Mutating a minibinder against NrdH-redoxin

The target is NrdH-redoxin from Planctomycetota, possibly a single domain of it: MKVVLYSRKGCHLCENAEEMLLFHHPAAVTVDIDTAIELKQLYSLRVPVLVIDEQVALEGNFQEHEIVRCLKTLAK

The starting minibinder is: SEEAEIAKVKKKVAKVLPKAKAIGLYLLEASENGTVSSAIISAFMRLRRRVVRLIKKMAKVKTRKEAEKVLREMKKVHKAMKKVKAQ

The two are predicted to dock like this:
Amino acid sequence: MKVVLYSRKGCHLCENAEEMLLFHHPAAVTVDIDTAIELKQLYSLRVPVLVIDEQVALEGNFQEHEIVRCLKTLAK
Amino acid sequence: SEEAEIAKVKKKVAKVLPKAKAIGLYLLEASENGTVSSAIISAFMRLRRRVVRLIKKMAKVKTRKEAEKVLREMKKVHKAMKKVKAQ
């Protein structure tokens, strides 16, 4: 299971999402969208974006129980 | 090699993290059901932040010594989490 959080510096929703995600799935990778033009174009208005196995699972203002549910559903 | 020794320590940290996660899932459910005090939740949240900081630090370690320090701190935080859960 590949878990990626698309994030940006100075984004409080992104910082909260990263803390919640890393606690429940320490292997998750955080990607700063400002490192690539294509990532900014795709995600700048949507961060934080949680992508699991290359599909968007959650985006925007999502809560910890939603993260836990997504990880549990895909943990098999 | 140094890289291989760091990887061994990272595996040990990876064995501690599921135990800390289990405590977190228990307390998250208990908080939603209102069966634990706000003081217990606050204490746990401080420890959770320490776990997350240690996860980030482990990703940046360059030496076995640094990796072992992170492992020792992670074990201390996990022990503290168990005490919070027991309350």

All structures and outcomes here are computed rather than measured, with each mutation's effect inferred from how a structure prediction model rates the interface.

According to the model, V51F+V52F decreases binding. In the starting design, both valines sit on the binder's second helix against target F23, and V52 also touches target E19 and L22. The mutant cannot be placed on the target reliably. Two adjacent aromatic rings may be too bulky here, and the starting design remains the current lead.

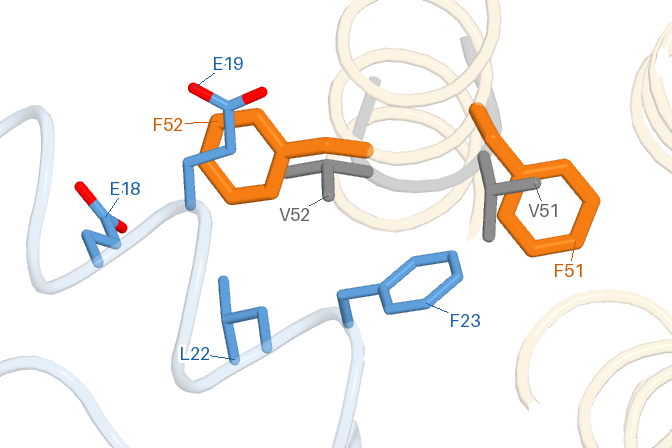
V51F and V52F near target E18, E19, L22 and F23, with old side chains in gray, new ones in orange and target residues in blue. These views use one predicted model apiece and draw its polar contacts as dashes; the description keeps to bonds found in a majority of the models.

When L17S+R48W is introduced, predicted binding declines sharply. L17, on the binder's first helix, rests against target P26, while R48, on the second, touches F23 and forms salt bridges with E19 and E64. Serine offers little hydrophobic surface and tryptophan cannot pair with acids, so either could explain why no dependable complex emerges.

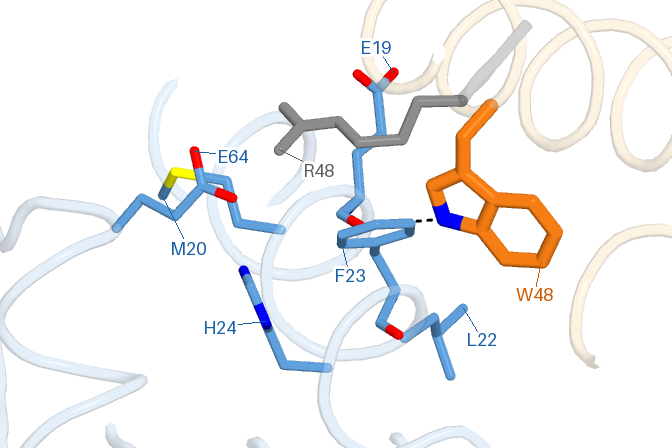
R48W beside target E19, M20, L22, F23, H24 and E64.

If we introduce L17F+K21R, we see roughly steady predicted binding. Binder F17 reaches target F23 as well as P26. R21 does what the lysine did, lying against target H24 and hydrogen bonding to its backbone. Binder L28 and E32 also pick up target H65, but the added contacts bring no clear benefit, so neither mutation is kept.

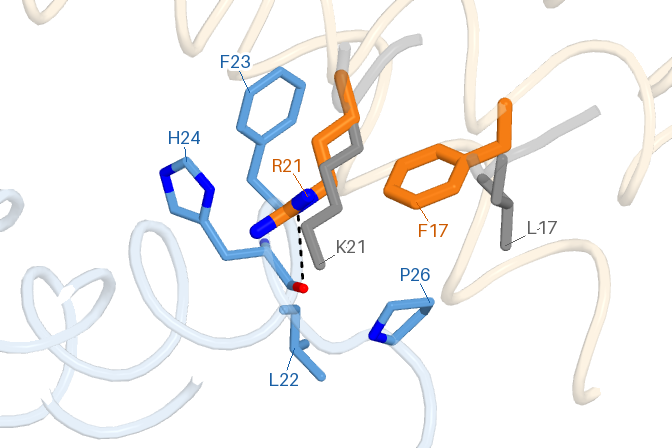
K21R and L17F with target L22, F23, H24 and P26.

Swap in L17F+G24L and the binder is expected to end up weaker. Binder G24, on the first helix, only grazes target F23, and the mutant has no trustworthy placement. Since F17 was tolerated alongside R21, suspicion falls on the new leucine, which may need room that glycine leaves free.

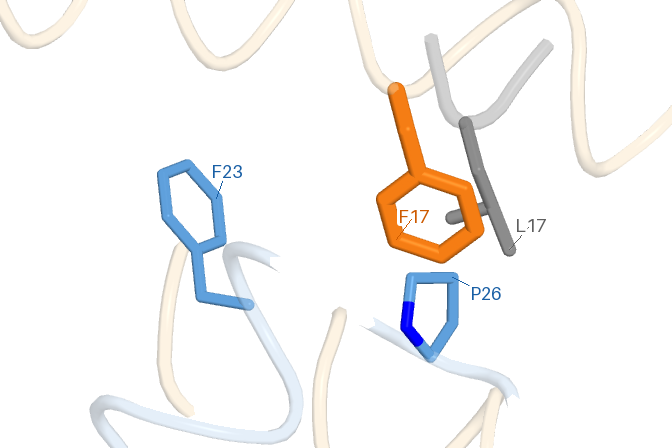
L17F next to target F23 and P26.

The model has L17H+V51L greatly increasing binding. Binder H17 keeps the P26 contact, leans against target F23 and hydrogen bonds to the F23 backbone, which neither leucine nor phenylalanine can do with its side chain. Binder L51 still meets F23, while binder F44 and M81 ease away from it. The new bond and a better-fitting aliphatic side chain could both contribute, and the pair becomes the current lead.

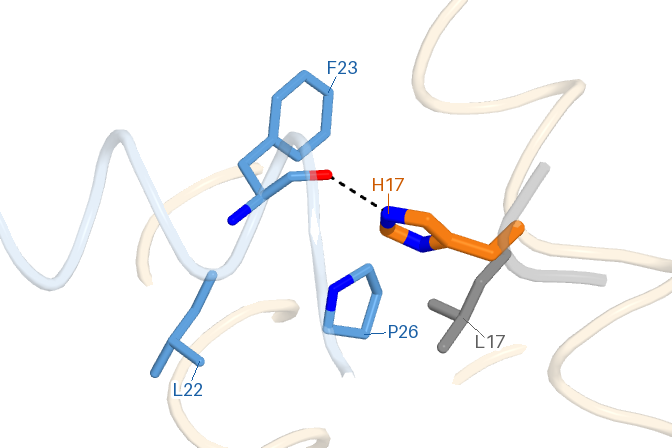
L17H with target L22, F23 and P26.

With R49K+V52H introduced into that lead, predicted binding falls steeply, and the model cannot settle on a complex. Binder R49, which began in a salt bridge with target E19, now simply rests against it. Lysine preserves the charge, so the likelier problem is a larger, polar histidine where V52 meets the hydrophobic L22 and F23.

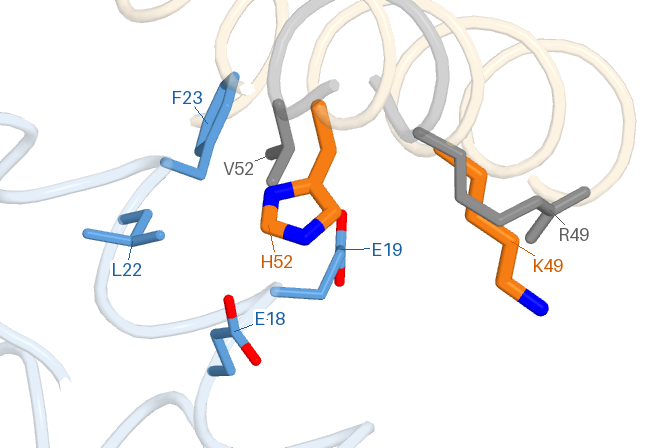
V52H and R49K among target E18, E19, L22 and F23.

Introduce K56E+M81A and we see much looser predicted binding. Binder K56, on the second helix, forms a salt bridge with target E18 and lies along L22, so glutamate probably turns attraction into repulsion. M81, on the third helix, hardly reaches target F23, though shortening it might disturb the binder's own core. The placement is too uncertain to check either idea.

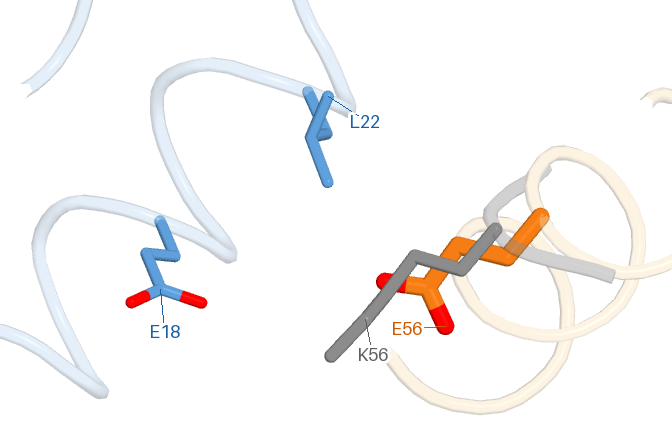
K56E near target E18 and L22.

Swapping in L28M+V52T gives what is modelled as a far weaker binder. M28, on the first helix, only skims target H24 and E64, much as L28 skimmed E64. T52 keeps E19 and L22 but loses F23, and binder F44 returns to that ring. Threonine is about valine's size, with a hydroxyl replacing a methyl, which suggests that position 52 needs to be nonpolar as well as compact.

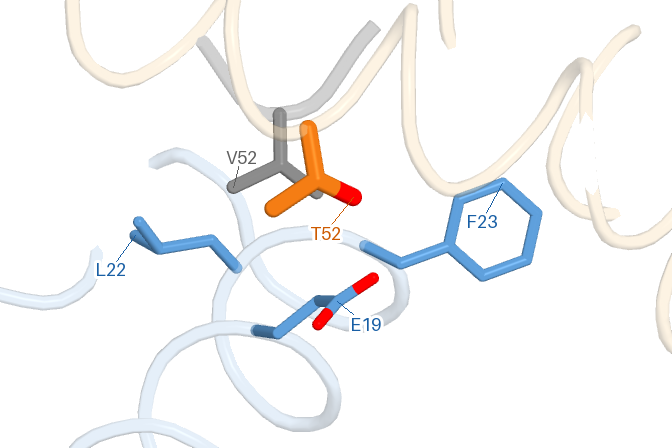
V52T facing target E19, L22 and F23.

According to the model, L28F+F44L strongly decreases binding. Binder F28 makes fuller contact with target E64, but L44, on the second helix, loses phenylalanine's light touch on F23. Elsewhere, binder H17 stops leaning on F23 and R48 loses its salt bridge with E19, while K56 settles against E18. These shifts suggest that the binder sits less well overall, though either mutation could be the cause.

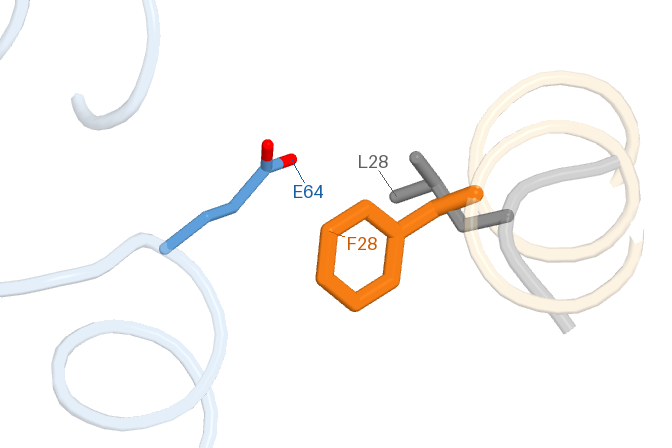
L28F beside target E64.

When R49P+I55K goes in, predicted binding drops a long way, leaving no credible arrangement of the two proteins. Proline removes the binder's R49 contact with target E19 and tends to break a helix. Lysine puts a charge where binder I55 covers the nonpolar ring of target P26. Both are plausible liabilities.

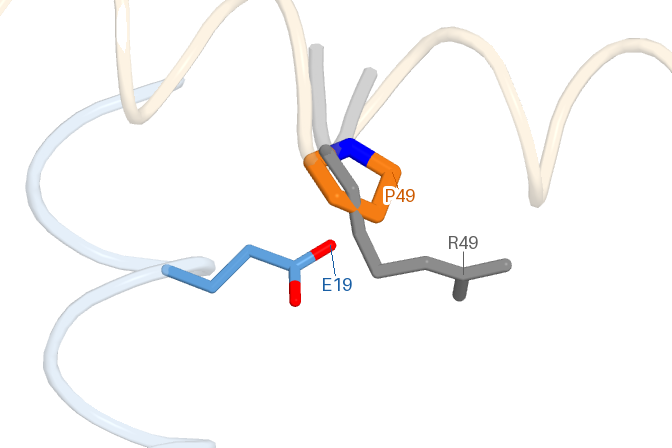
R49P near target E19, with the mutant laid onto the earlier design's pose.

If we introduce V52N+K56E, we see far looser binding in the prediction, and the binder's position is unresolved. Asparagine brings a polar amide to the valine's spot by target L22 and F23, and glutamate replaces the lysine that pairs with E18. This echoes earlier losses at both positions without separating their effects.

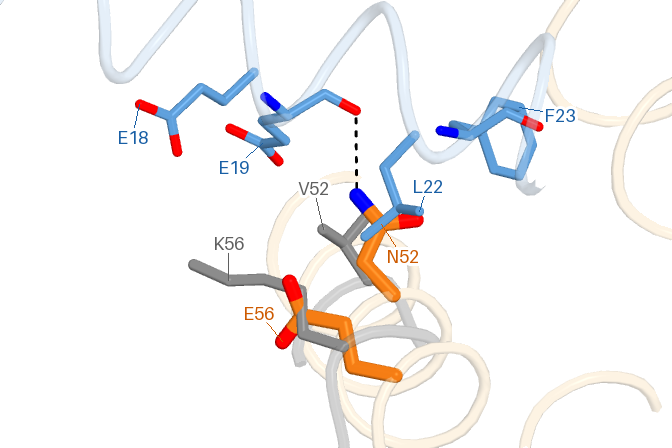
V52N and K56E with target E18, E19, L22 and F23.

Swap in K21N+K56L and the binder is predicted to be much weaker, with no convincing fit to the target. Asparagine may be too short to reach the target H24 backbone as K21 does. Leucine at binder position 56 could in principle still touch L22, but it cannot form the salt bridge with E18.

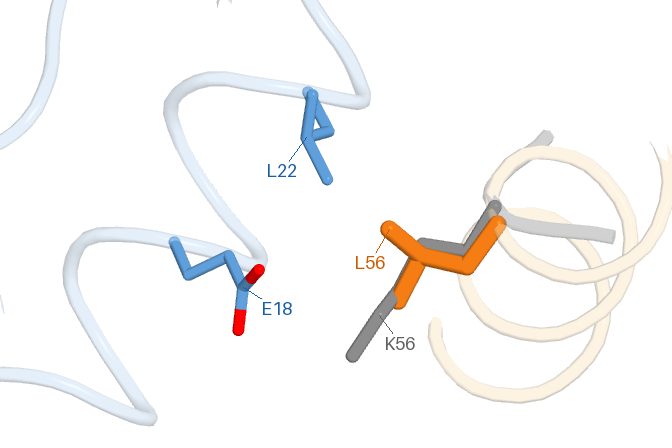
K56L by target E18 and L22.

The model indicates that H17Y+G24T decreases binding substantially, and it offers no reliable geometry. Tyrosine carries its polar group farther out than binder H17 does, so it may miss the target F23 backbone. Threonine again adds bulk at binder G24, and its branched side chain is not well suited to a helix.

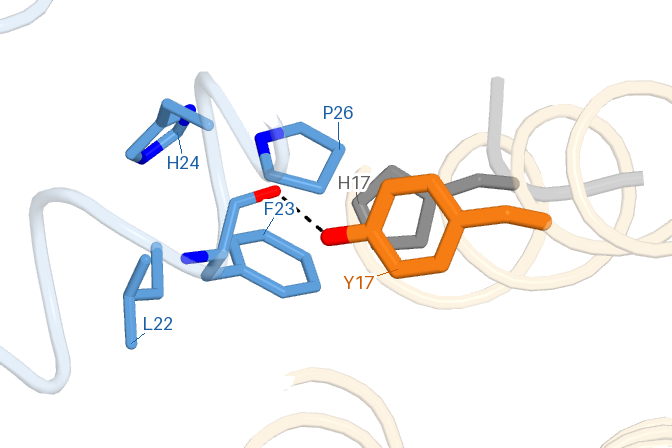
H17Y alongside target L22, F23, H24 and P26.

When A4E+H17N is introduced, predicted binding declines. Binder position 4, early in the first helix, has no consistent target contact as either residue. N17 retains target P26 but loses both the contact with F23 and the bond to its backbone, while binder F44 moves back onto F23. This points to histidine's ring and hydrogen bond as contributors, although an indirect effect of A4E remains possible.

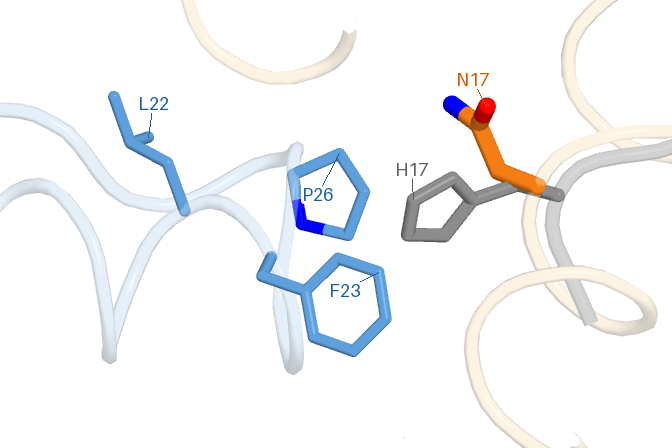
H17N with target L22, F23 and P26.

Bring in R48I+I55L and we see looser modelled binding. Binder I48 still touches target F23 but gives up the salt bridges with E19 and E64. L55 leaves P26 and only brushes L22. Binder H17 stops resting on F23, and K56 on L22. New contacts from binder L28 to target H65 and V68, and from binder E32 to H65, apparently do not make up the difference.

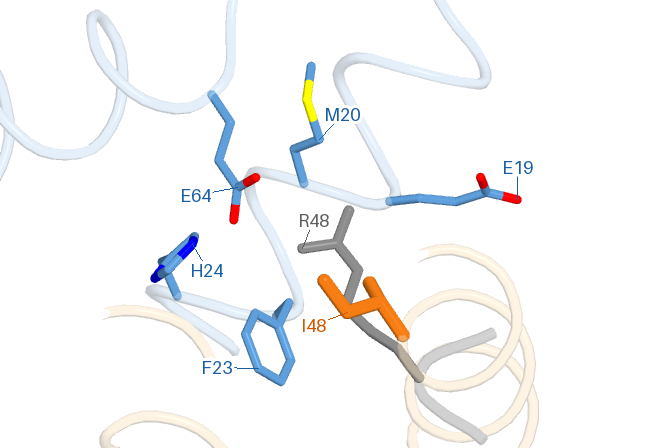
R48I amid target E19, M20, F23, H24 and E64.

Swap in F44A+R48Q and the binder ends up far weaker in the prediction, with no well-defined complex. Alanine removes a binder ring at the edge of target F23. Glutamine can hydrogen bond, but it lacks the charge that R48 presents to target E19 and E64. That fits the other R48 replacements, though F44A may share the blame.

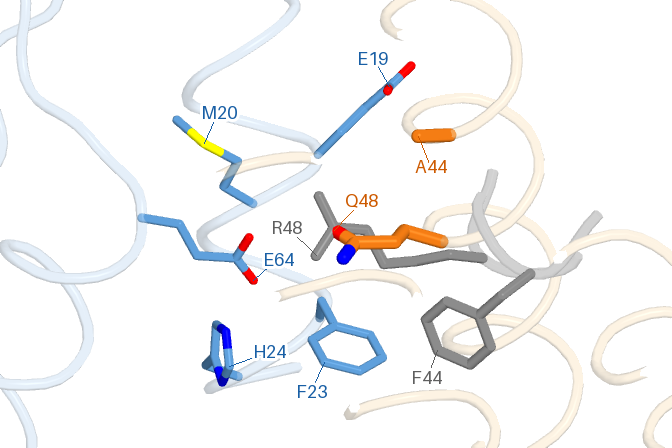
R48Q and F44A near target E19, M20, F23, H24 and E64.

According to the model, K21R+R50K increases binding. Binder R21 keeps lysine's contact with target H24 and the bond to its backbone, and adds a hydrogen bond to the H24 side chain. Binder F44 regains F23. Position 50, on the binder's second helix, makes no lasting target contact before or after, so R21 is the likelier source of the gain. K21R brought no net gain alongside F17, so its value may depend on its surroundings. Both mutations are kept.

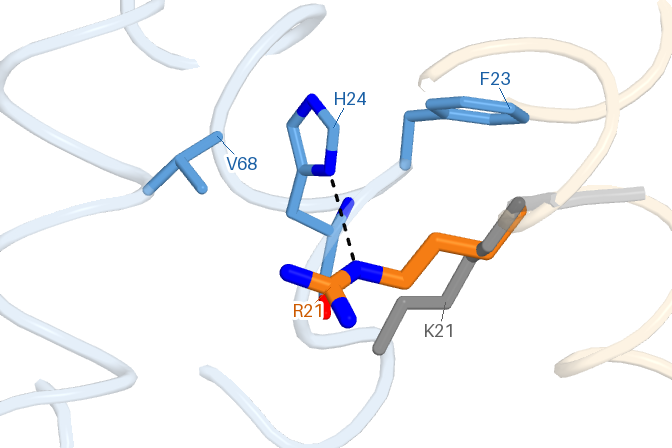
K21R with target F23, H24 and V68.

The best design overall carries L17H+K21R+R50K+V51L, and it is predicted to bind far better than the start, with a confidently modelled interface. Its sequence is: SEEAEIAKVKKKVAKVHPKARAIGLYLLEASENGTVSSAIISAFMRLRRKLVRLIKKMAKVKTRKEAEKVLREMKKVHKAMKKVKAQ

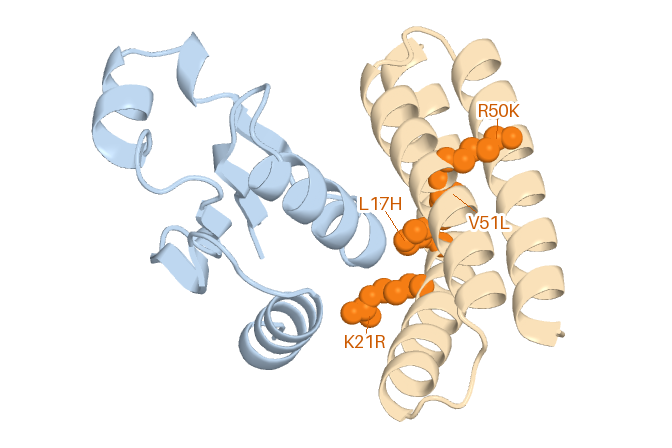
The final complex, with the target in pale blue, the binder in pale orange and the side chains that differ from the start as orange spheres.

For this target, the predictions favor a close, mostly nonpolar fit around F23 and the neighboring L22 and P26. On the binder, that means leucine at 51, a compact hydrophobic valine at 52 and isoleucine at 55, with F44 at the edge. Histidine at 17 and arginine at 21 add hydrogen bonds to the target backbone at F23 and H24, and the arginine also bonds to the H24 side chain. Binder L25 covers target H24 and V68, and L28 touches E64. The target's nearby acids call for long, positive side chains: R48 for E19 and E64, R49 beside E19, and K56 for E18.

The predictions argue against polar or bulky residues at binder position 52, losing the positive charge at 48 or 56, adding a side chain at G24, and putting proline in the second helix. Extra contacts around target H65 show no clear payoff. Because every mutation was tried in a pair, these preferences are inferences, best supported where different mutants at one position agree.